# Nanobody variants against a Synergistales thioesterase-like protein

The target is the fluoroacetyl-CoA-specific thioesterase-like domain-containing protein from Synergistales.

Target sequence: MDFNELFPVGTYRRMVKKVSVSDTVTNRSKALEEFMSTAAFLETMTQLAVEILDHKLPEGFVSVGVRSEVHNLAPAVLGDDVTFTVTVDRVEGNRVVLSMKADDPHGPVATGLQERVVVSTDLLEKRVWERFGGR

Starting nanobody (VHH), numbered sequentially along the chain: QVQLVESGGGMVQPGGSLRLSCAASGFTVINYVLSWVRRAPGKGPEWVSTITGKEGKTNYADSVKGRFTISRDNAKNTLYLQMNSLKPEDTALYYCAAQDEPHLDLHWGQGTQVTVSS

In silico complex, binder last:
């Protein structure tokens, strides 16, 4: 089985999100409380990445984020609509690289990148057992 | 070079049994998480069963629980799936998969066809 068949390069998901207080409070700074936080960009990128990948995977397999980058380009302000596009850029075996673009009505506000790995849920359970329970 | 080769598929009547084999080379099966996944015509892949590395813990999809048994023979470096009480809905191409714990690399065989029909 080839994951290039399940989510080929160029597969994408798009979402329009209105910047809300839940997106701005995660800046943890009064000076930035009207702006969408880096954490909110990361959360939205992760949501869309999982929606692309995990719905195509068989039960017993999930994607796990192993590296993420967010690049803030311009402030996205409370109440504005931000268009997020997450795209599969590369599929190498069970490793998938996705990119994010975030644009508001004034132009680009952020870009991002996330690398995810498809893993067995039984392997994940084994790792948890070995770390915390298999003494 | 890691290689997985499935065998033991074929045609069988409803209620029959088959045993699938997956011969591994280039790695030692005891060090991997091993799975069976099947793909019916026109459908997405469906997980069937998993056996973990040294622990040998098994897990099954609800649709096969009680009818299928996953096992391995470490001396032969081979994974098995014993399929009993077969139904037409078990018709699929059956793949074995192996996932390397340290590097998370996931390897597949080419599959073996199982056809259950009267």
């Amino acid at each position: 089985m080839d994951f290039n068949e399940l989510f080929p390069v160029g597969t994408y998901r798009r979402m329009v999100k209105k910047v809300s207080v839940s997106d701005t409070v995660t800046n943890r700074s009064k000076a930035l409380e009207e702006f969408m936080s880096t954490a909110a960009f990361l959360e939205t990128m992760t949501q869309l990445a999982v929606e692309i990948l995990d719905h195509k995977l068989p039960e017993g397999f999930v994607s796990v984020g192993v590296r993420s980058e967010v690049h803030n380009l311009a402030p996205a302000v409370l109440g504005d609509d931000v268009t997020f596009t997450v795209t599969v850029d590369r599929v190498e075996g069970n490793r998938v690289v996705l990119s994010m673009k975030a644009d508001d009505p004034h132009g680009p506000v952020a870009t991002g990148l996330q690398e995810r790995v498809v893993v067995s849920t039984d392997l994940l359970e084994k790792r948890v057992w070995e770390r915390f329970g298999g003494r | 070079q890691v290689q997985l080769v499935e065998s033991g598929g074929g045609m069988v009547q409803p209620g029959g049994s088959l045993r699938l084999s997956c011969a591994a080379s280039g790695f030692t099966v005891i060090n991997y998480v091993l799975s069976w996944v099947r793909r019916a015509p026109g459908k997405g892949p469906e997980w069937v069963s998993t056996i973990t590395g040294k622990e040998g813990k098994t897990n099954y999809a609800d649709s096969v629980k009680g009818r299928f048994t996953i096992s391995r023979d470490n001396a032969k470096n081979t994974l098995y799936l014993q399929m009993n009480s077969l139904k037409p809905e078990d018709t699929a191409l059956y793949y074995c998969a192996a996932q390397d714990e340290p590097h998370l690399d996931l390897h597949w065989g080419q599959g073996t066809q199982v056809t259950v029909s009267s």

All structures and effects described here are computed predictions, not measurements, and real binding may differ.

## CDR3 and its neighbours in CDR2

The first candidate is Leu104Trp in CDR3. The leucine lies against target Val119, Leu123 and Arg127, with its backbone hydrogen-bonded to target Asn94. The mutation is predicted to be neutral, so the starting design remains the incumbent. Tryptophan keeps the backbone bond and reaches target Val64, Val66 and Val117, but leaves Arg127, while binder Glu55 loses its salt bridge to target Lys126. There seems to be room for a large ring, without net benefit.

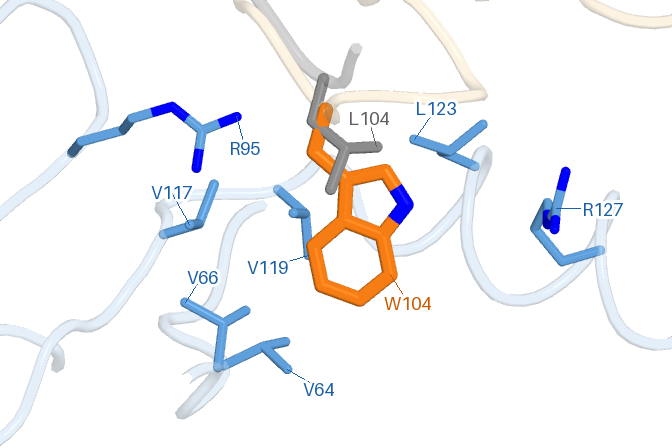
Leu104Trp, with the old side chain in gray, the new one in orange, and target residues including Val64, Val119 and Leu123 in blue. Only one of the repeated predictions is pictured each time, with dashes for its possible hydrogen bonds; the text follows the consensus of the predictions, so the two can differ.

Asn59Tyr/Glu101Tyr changes two residues facing a target helix. Binder Asn59 hydrogen-bonds to target Asp122. Binder Glu101 touches target Leu123, forms a salt bridge with Lys126 and bonds through its backbone to Arg127, though it sits near the like-charged Glu130. Predicted affinity is much lower. The complex cannot be modelled reliably, so lost polar contacts are only a plausible cause, and either tyrosine could be responsible.

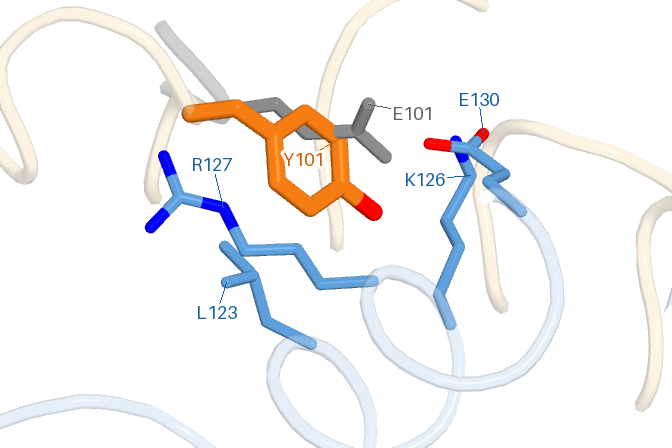
Glu101Tyr laid onto the incumbent's pose, beside target Leu123, Lys126, Arg127 and Glu130.

Gln99Asn shortens a CDR3 side chain that hydrogen-bonds to the backbone of target Val118 and Ser120 and rests on Val119 and Leu123. This is predicted to be deleterious, and the binder's placement becomes uncertain. Asparagine offers the same amide, but with one methylene fewer it probably cannot reach the target strand.

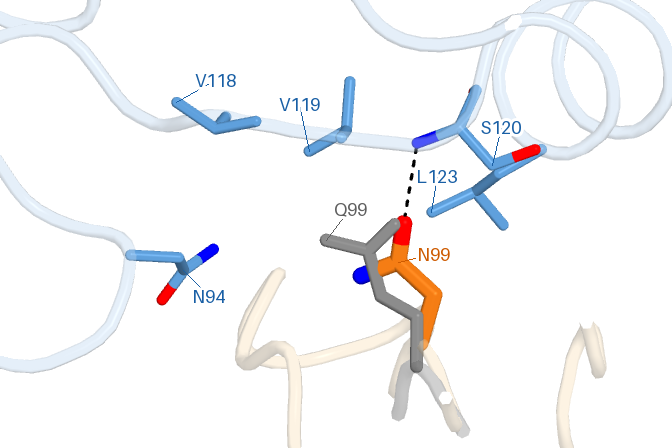
Gln99Asn beside target Val118, Val119, Ser120 and Leu123.

In Glu55Tyr/Asp105Glu, the CDR2 glutamate being replaced pairs with target Lys126 near Glu130, while the CDR3 aspartate only grazes target Asn94 and Arg95. Predicted affinity is essentially unchanged, and the incumbent stays. Tyr55 makes no persistent contact, Glu105 brushes target Asn94, and binder Glu101 gains a salt bridge to target Arg127. The charge at position 55 looks dispensable, although the new bridge may be compensating.

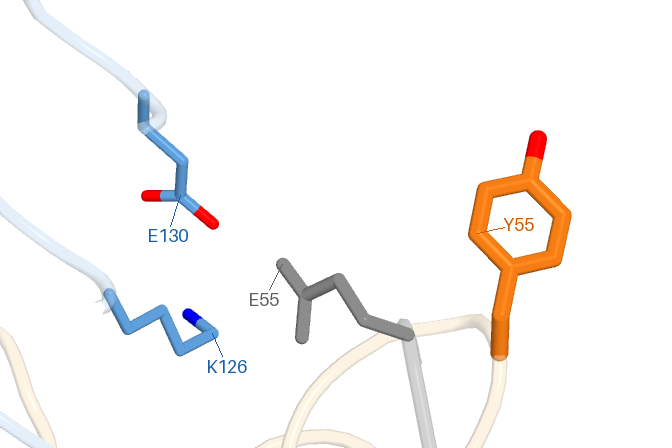
Glu55Tyr with target Lys126 and Glu130.

Glu101Met/Leu104Tyr replaces both the acid paired with target Lys126 and the leucine lying over target Val119, Leu123 and Arg127. The candidate has lower predicted affinity and no dependable binding geometry. Since position 104 accepts tryptophan, suspicion falls on the lost charge, though tyrosine may carry its own cost.

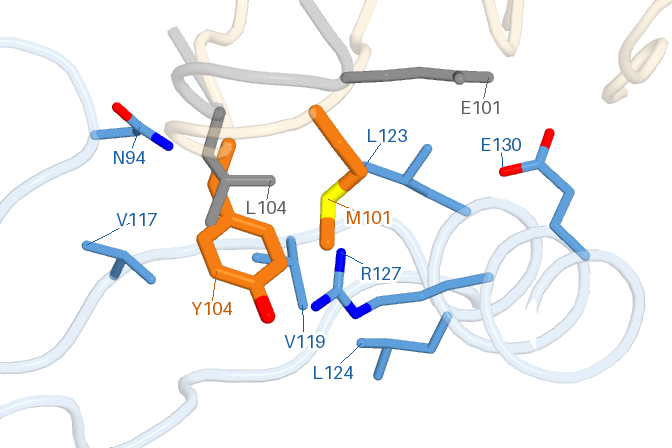
Glu101Met/Leu104Tyr among target residues including Val119, Leu123, Arg127 and Glu130.

## CDR1, CDR2 and the helix around target Asp122

Thr28Pro/Thr52Val alters a CDR1 threonine with no lasting target contact and a CDR2 threonine that just reaches target Asp122 and Lys126. The pair is predicted to be beneficial and becomes the incumbent. Val52 settles against target Lys126, whose salt bridge to binder Glu55 disappears. A methyl in place of a hydroxyl plausibly suits the lysine's aliphatic stem, but proline could also help by stiffening CDR1, and the two effects cannot be separated.

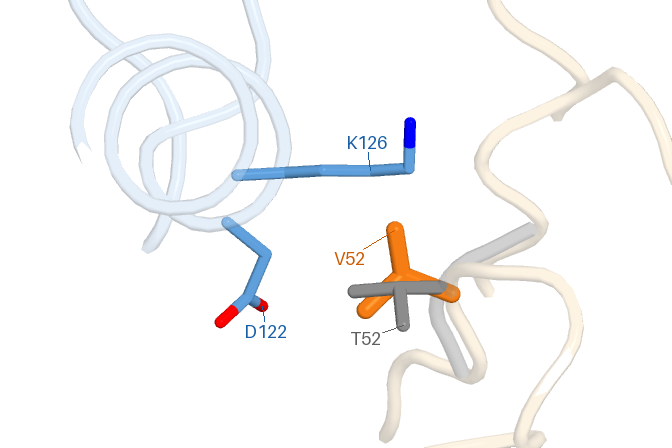
Thr52Val next to target Asp122 and Lys126.

Asn59Thr/Pro102Ala exchanges a hydrogen-bond partner of target Asp122 and a CDR3 proline in glancing contact with target Arg127. The predicted effect is neutral, and neither mutation is kept. Threonine still bonds to Asp122, and alanine is as peripheral as proline. Either small polar side chain apparently serves at position 59.

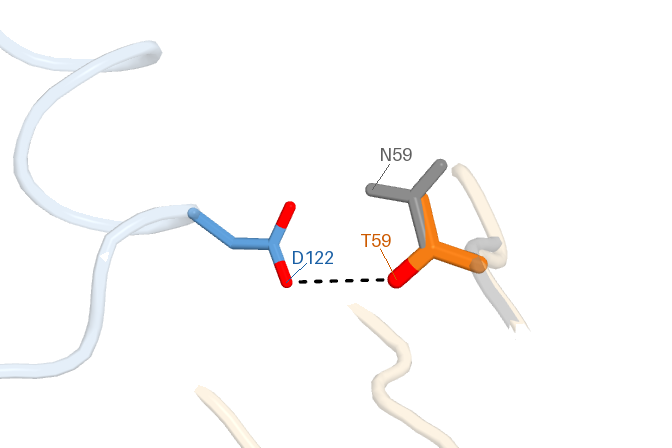
Asn59Thr with target Asp122.

## The aromatic patch and the surface around target Leu123

Leu106Gln puts an amide where a CDR3 leucine meets target Phe3, Phe61 and Asn94, bonding to the last through its backbone. Predicted affinity is lower. Glutamine touches the same residues, but the backbone bond goes. Target Arg95 also loses its bond to the backbone of binder His103 and the salt bridge it makes with binder Asp105 in the incumbent. A polar group probably sits poorly against the phenylalanines and unsettles the adjoining loop.

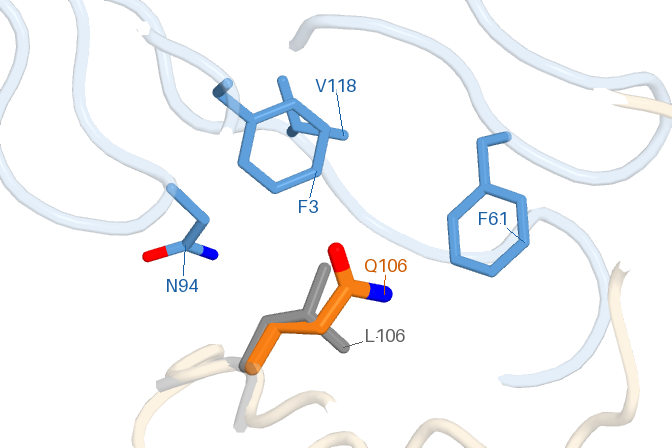
Leu106Gln with target Phe3, Phe61, Asn94 and Val118.

Val33Ala trims a CDR1 side chain that leans on target Leu123. Here predicted affinity is higher, and the mutation is carried forward. Alanine still touches Leu123, and binder Trp47 gains contact with target Gly60. However, binder Thr50 loses its hydrogen bond to target Asp122, and binder Trp108 leaves target Phe3. The smaller residue may let the nanobody seat more comfortably, but the contacts alone do not explain the gain.

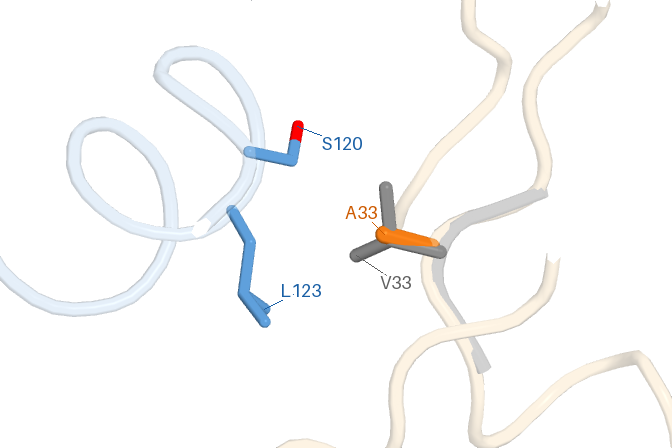
Val33Ala near target Ser120 and Leu123.

## CDR3 along the target strands

Asp105Pro removes the binder's salt-bridge partner for target Arg95. It is predicted to be strongly deleterious. The new proline only skims target Asn94. Further along the loop, binder Pro102 moves onto target Val119 and Leu123, while binder Glu101 loses its bridge to target Lys126 and its packing against Leu123 and Arg127. Proline's restricted backbone likely reshapes CDR3, adding to the cost of the missing charge.

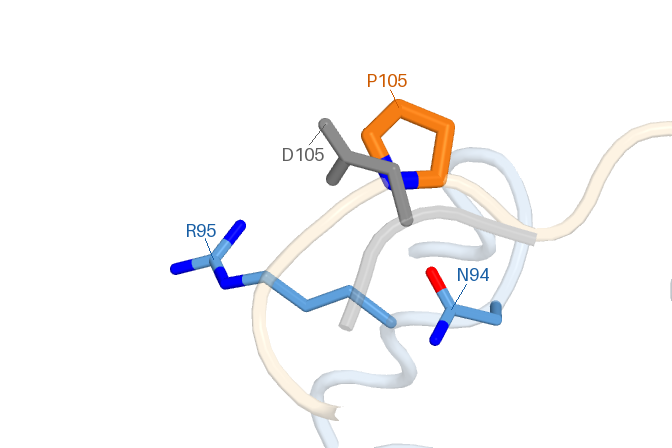
Asp105Pro beside target Asn94 and Arg95.

Gln99Leu/Glu101Met makes two polar residues hydrophobic. The glutamine bonds to the backbone of target Val118 and Ser120, and the glutamate now bridges both target Lys126 and Arg127. Predicted affinity falls far below the incumbent's, and no trustworthy pose emerges. Neither new side chain can reproduce those polar interactions, which is the likely difficulty.

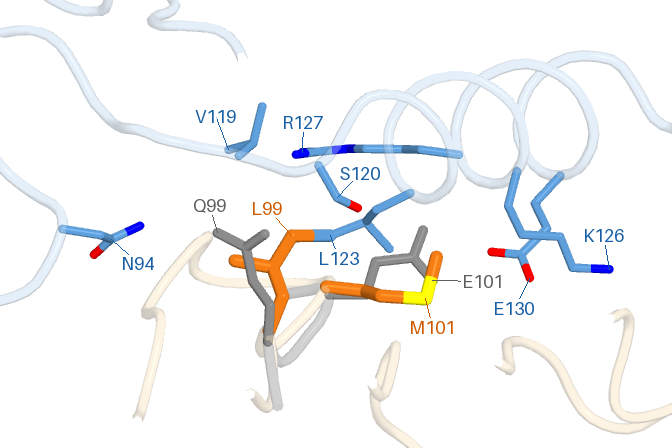
Gln99Leu/Glu101Met with target residues including Val119, Ser120, Lys126 and Arg127.

Gln99Val/Asp100Glu changes the same strand-binding glutamine together with an aspartate that scarcely meets target Leu123. Predicted affinity is again much lower, with the binding mode unresolved. Valine's short, branched side chain cannot hydrogen-bond to the strand, which could account for the result, though Glu100 may contribute.

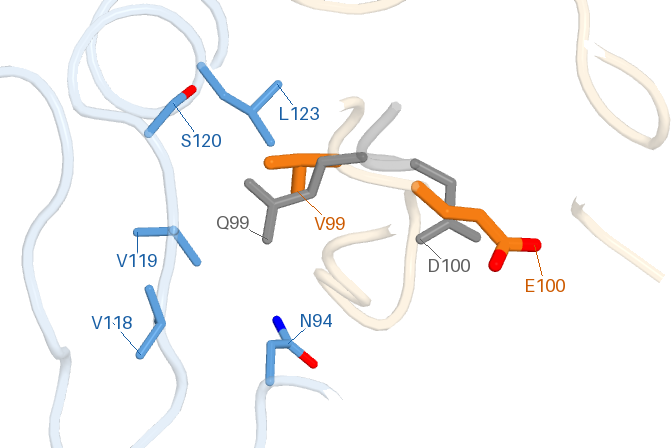
Gln99Val/Asp100Glu near target Val118, Val119, Ser120 and Leu123.

## CDR2 and the CDR3 tip

Val52Tyr/Asp100Phe introduces two aromatic rings, replacing the valine against target Asp122 and Lys126 and the aspartate at the fringe of target Leu123. The combination is predicted to be highly deleterious, and the nanobody cannot be placed with confidence. Tyrosine may crowd the helix, or phenylalanine may disturb the fold of CDR3.

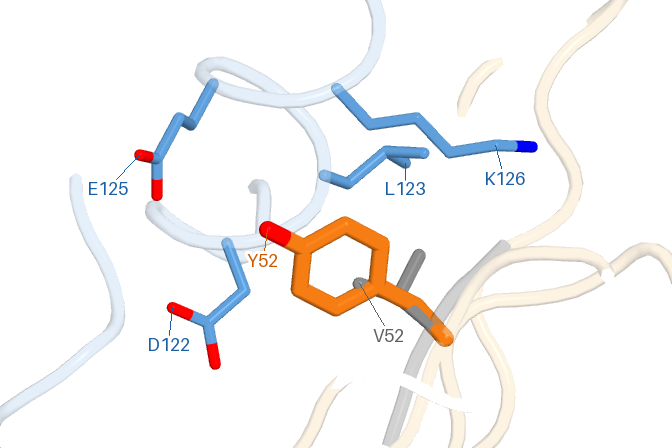
Val52Tyr with target Asp122, Leu123, Glu125 and Lys126.

Pro102Ala/His103Thr acts on the tip of CDR3, where the proline now has no stable target contact and the histidine's backbone bonds to target Arg95. Predicted affinity is higher, making this the incumbent. Thr103 preserves the backbone bond, Ala102 lightly brushes target Arg127, and binder Glu101 shifts its packing from target Arg127 to Lys126. Such small changes explain little, and a more favorable loop conformation is one possibility. The earlier neutral pair containing Pro102Ala hints at a role for threonine without isolating it.

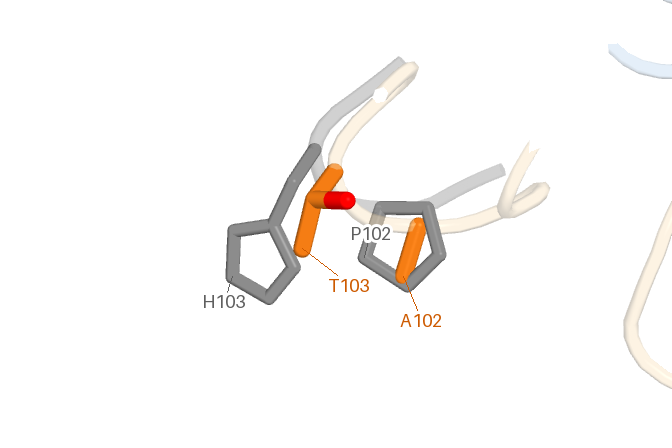
Pro102Ala/His103Thr, with no target residue near enough to be drawn.

Val52Gln/Ala102Arg lengthens the valine lying on target Asp122 and Lys126 and the alanine at the edge of target Arg127. The result is much lower predicted affinity. Yet Gln52 keeps that packing and adds bonds to the backbone of target Asp122 and Leu123. Binder Thr50 also regains its bond to Asp122, and binder Glu101 is no longer close to target Glu130. These contacts do not explain the loss. Burying an amide may be costly, as may placing Arg102 near the target's positive Arg127, which it hardly contacts.

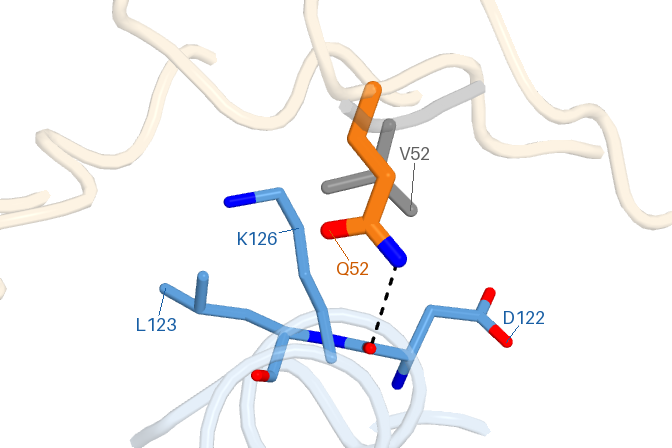
Val52Gln against target Asp122, Leu123 and Lys126.

## Around target Asn94 and Val119

Asp105Asn/Leu106Asn replaces the acid paired with target Arg95 and the leucine that contacts target Phe3 and Asn94. A large deleterious effect is predicted. Both asparagines touch only Asn94, and the backbone bond from position 106 is gone. Binder Thr103 also loses its bond to target Arg95, and binder Val52 leaves target Lys126. As with Leu106Gln, the loop probably loosens without its hydrophobic anchor, here compounded by removal of the charge.

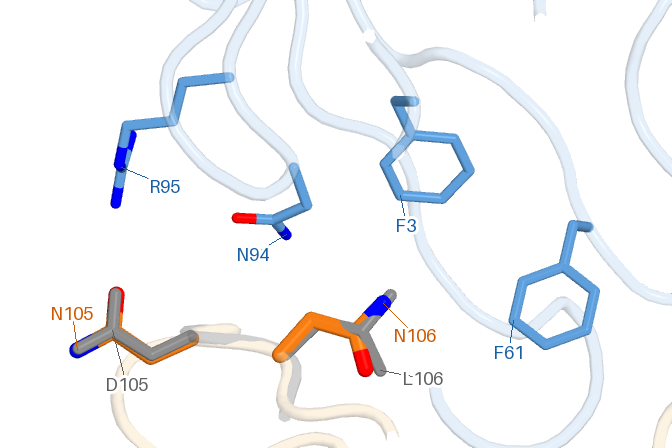
Asp105Asn/Leu106Asn with target Phe3, Phe61, Asn94 and Arg95.

Gly53Glu/Leu104Ala adds a side chain to a CDR2 glycine that just approaches target Lys126, and cuts back the leucine covering target Val119 and Arg127. Predicted affinity is far lower. Glu53 forms a salt bridge with Lys126 but lies near the target's negative Glu130, while Ala104 retains only the backbone bond to target Asn94. Lost hydrophobic cover is a likely cause, although repulsion or the loss of glycine's flexibility could matter too.

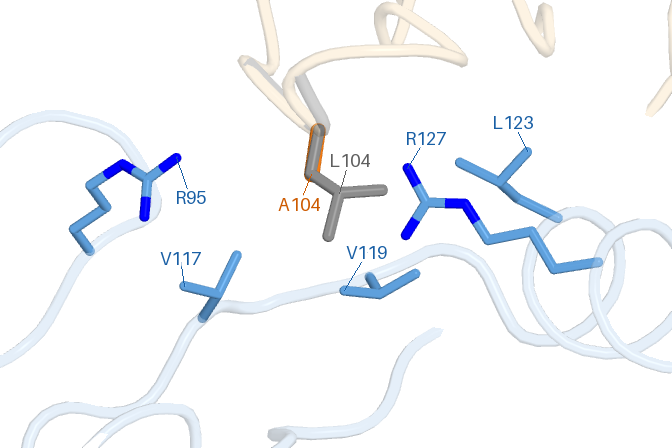
Leu104Ala among target residues including Val117, Val119, Leu123 and Arg127.

Gln99Trp places an indole where glutamine bonds to the backbone of target Val118 and Ser120 and touches Val119 and Leu123. The mutation is predicted to be deleterious. Tryptophan spreads over target Phe61, Val119, Ser120 and Leu123 and still bonds to Val118, but no longer to Ser120. The broader packing apparently cannot replace glutamine's polar fit to the strand.

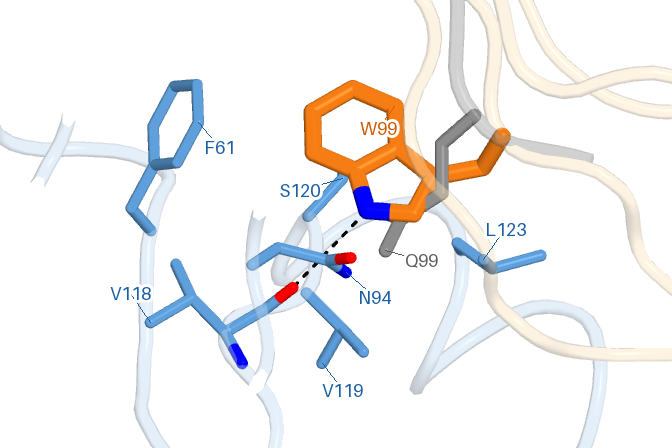
Gln99Trp with target residues including Phe61, Val118, Val119 and Ser120.

## The whole interface

The best design of the series is Thr28Pro/Val33Ala/Thr52Val/Pro102Ala/His103Thr. Its predicted affinity is much higher than that of the start, and its interface is modelled with moderate confidence.

Final sequence: QVQLVESGGGMVQPGGSLRLSCAASGFPVINYALSWVRRAPGKGPEWVSTIVGKEGKTNYADSVKGRFTISRDNAKNTLYLQMNSLKPEDTALYYCAAQDEATLDLHWGQGTQVTVSS

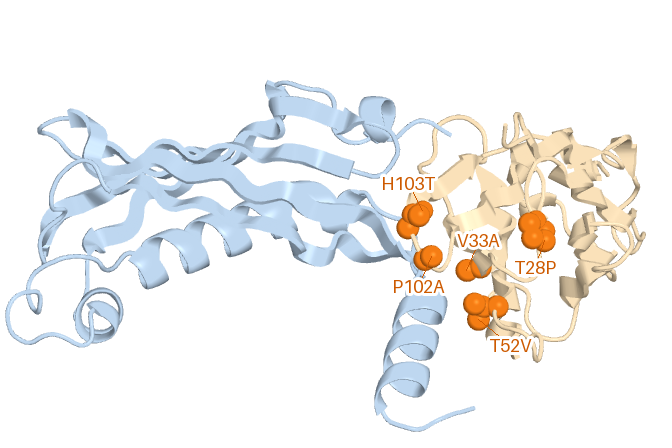
The final complex, with the target in pale blue, the binder in pale orange, and side chains that differ from the start as orange spheres.

The predictions favor a binder whose CDR3 combines well-placed polar groups with hydrophobic anchors. Position 99 is best served by glutamine, which reaches the backbone of target Val118 and Ser120. Position 104 suits a substantial hydrophobe, leucine or tryptophan, over target Val119, and position 106 suits leucine against target Phe3. Acids are favored at 101 and 105, facing target Lys126 and Arg95, although the evidence for 101 comes entirely from paired mutations. Backbone bonds from binder positions 103, 104 and 106 tie the loop to target Asn94 and Arg95.

Against the target helix, the predictions favor compact binder residues: alanine at 33, valine at 52 (introduced with Pro28), and asparagine or threonine at 59. Alanine and threonine together suit the CDR3 tip. The framework adds contacts that no candidate mutates, with Val37, Pro45, Trp47, Tyr95 and Trp108 covering the target's N-terminus and its Pro58 to Phe61 segment, and Arg39 pairing with target Glu5.

The models argue against replacing binder Gln99, putting proline at 105 or making 106 polar. With less certainty, they also disfavor removing the charge at 101, enlarging 52 or shrinking 104 to alanine. Extra contacts alone are a poor guide, since several candidates gain them while predicted affinity stays level or falls.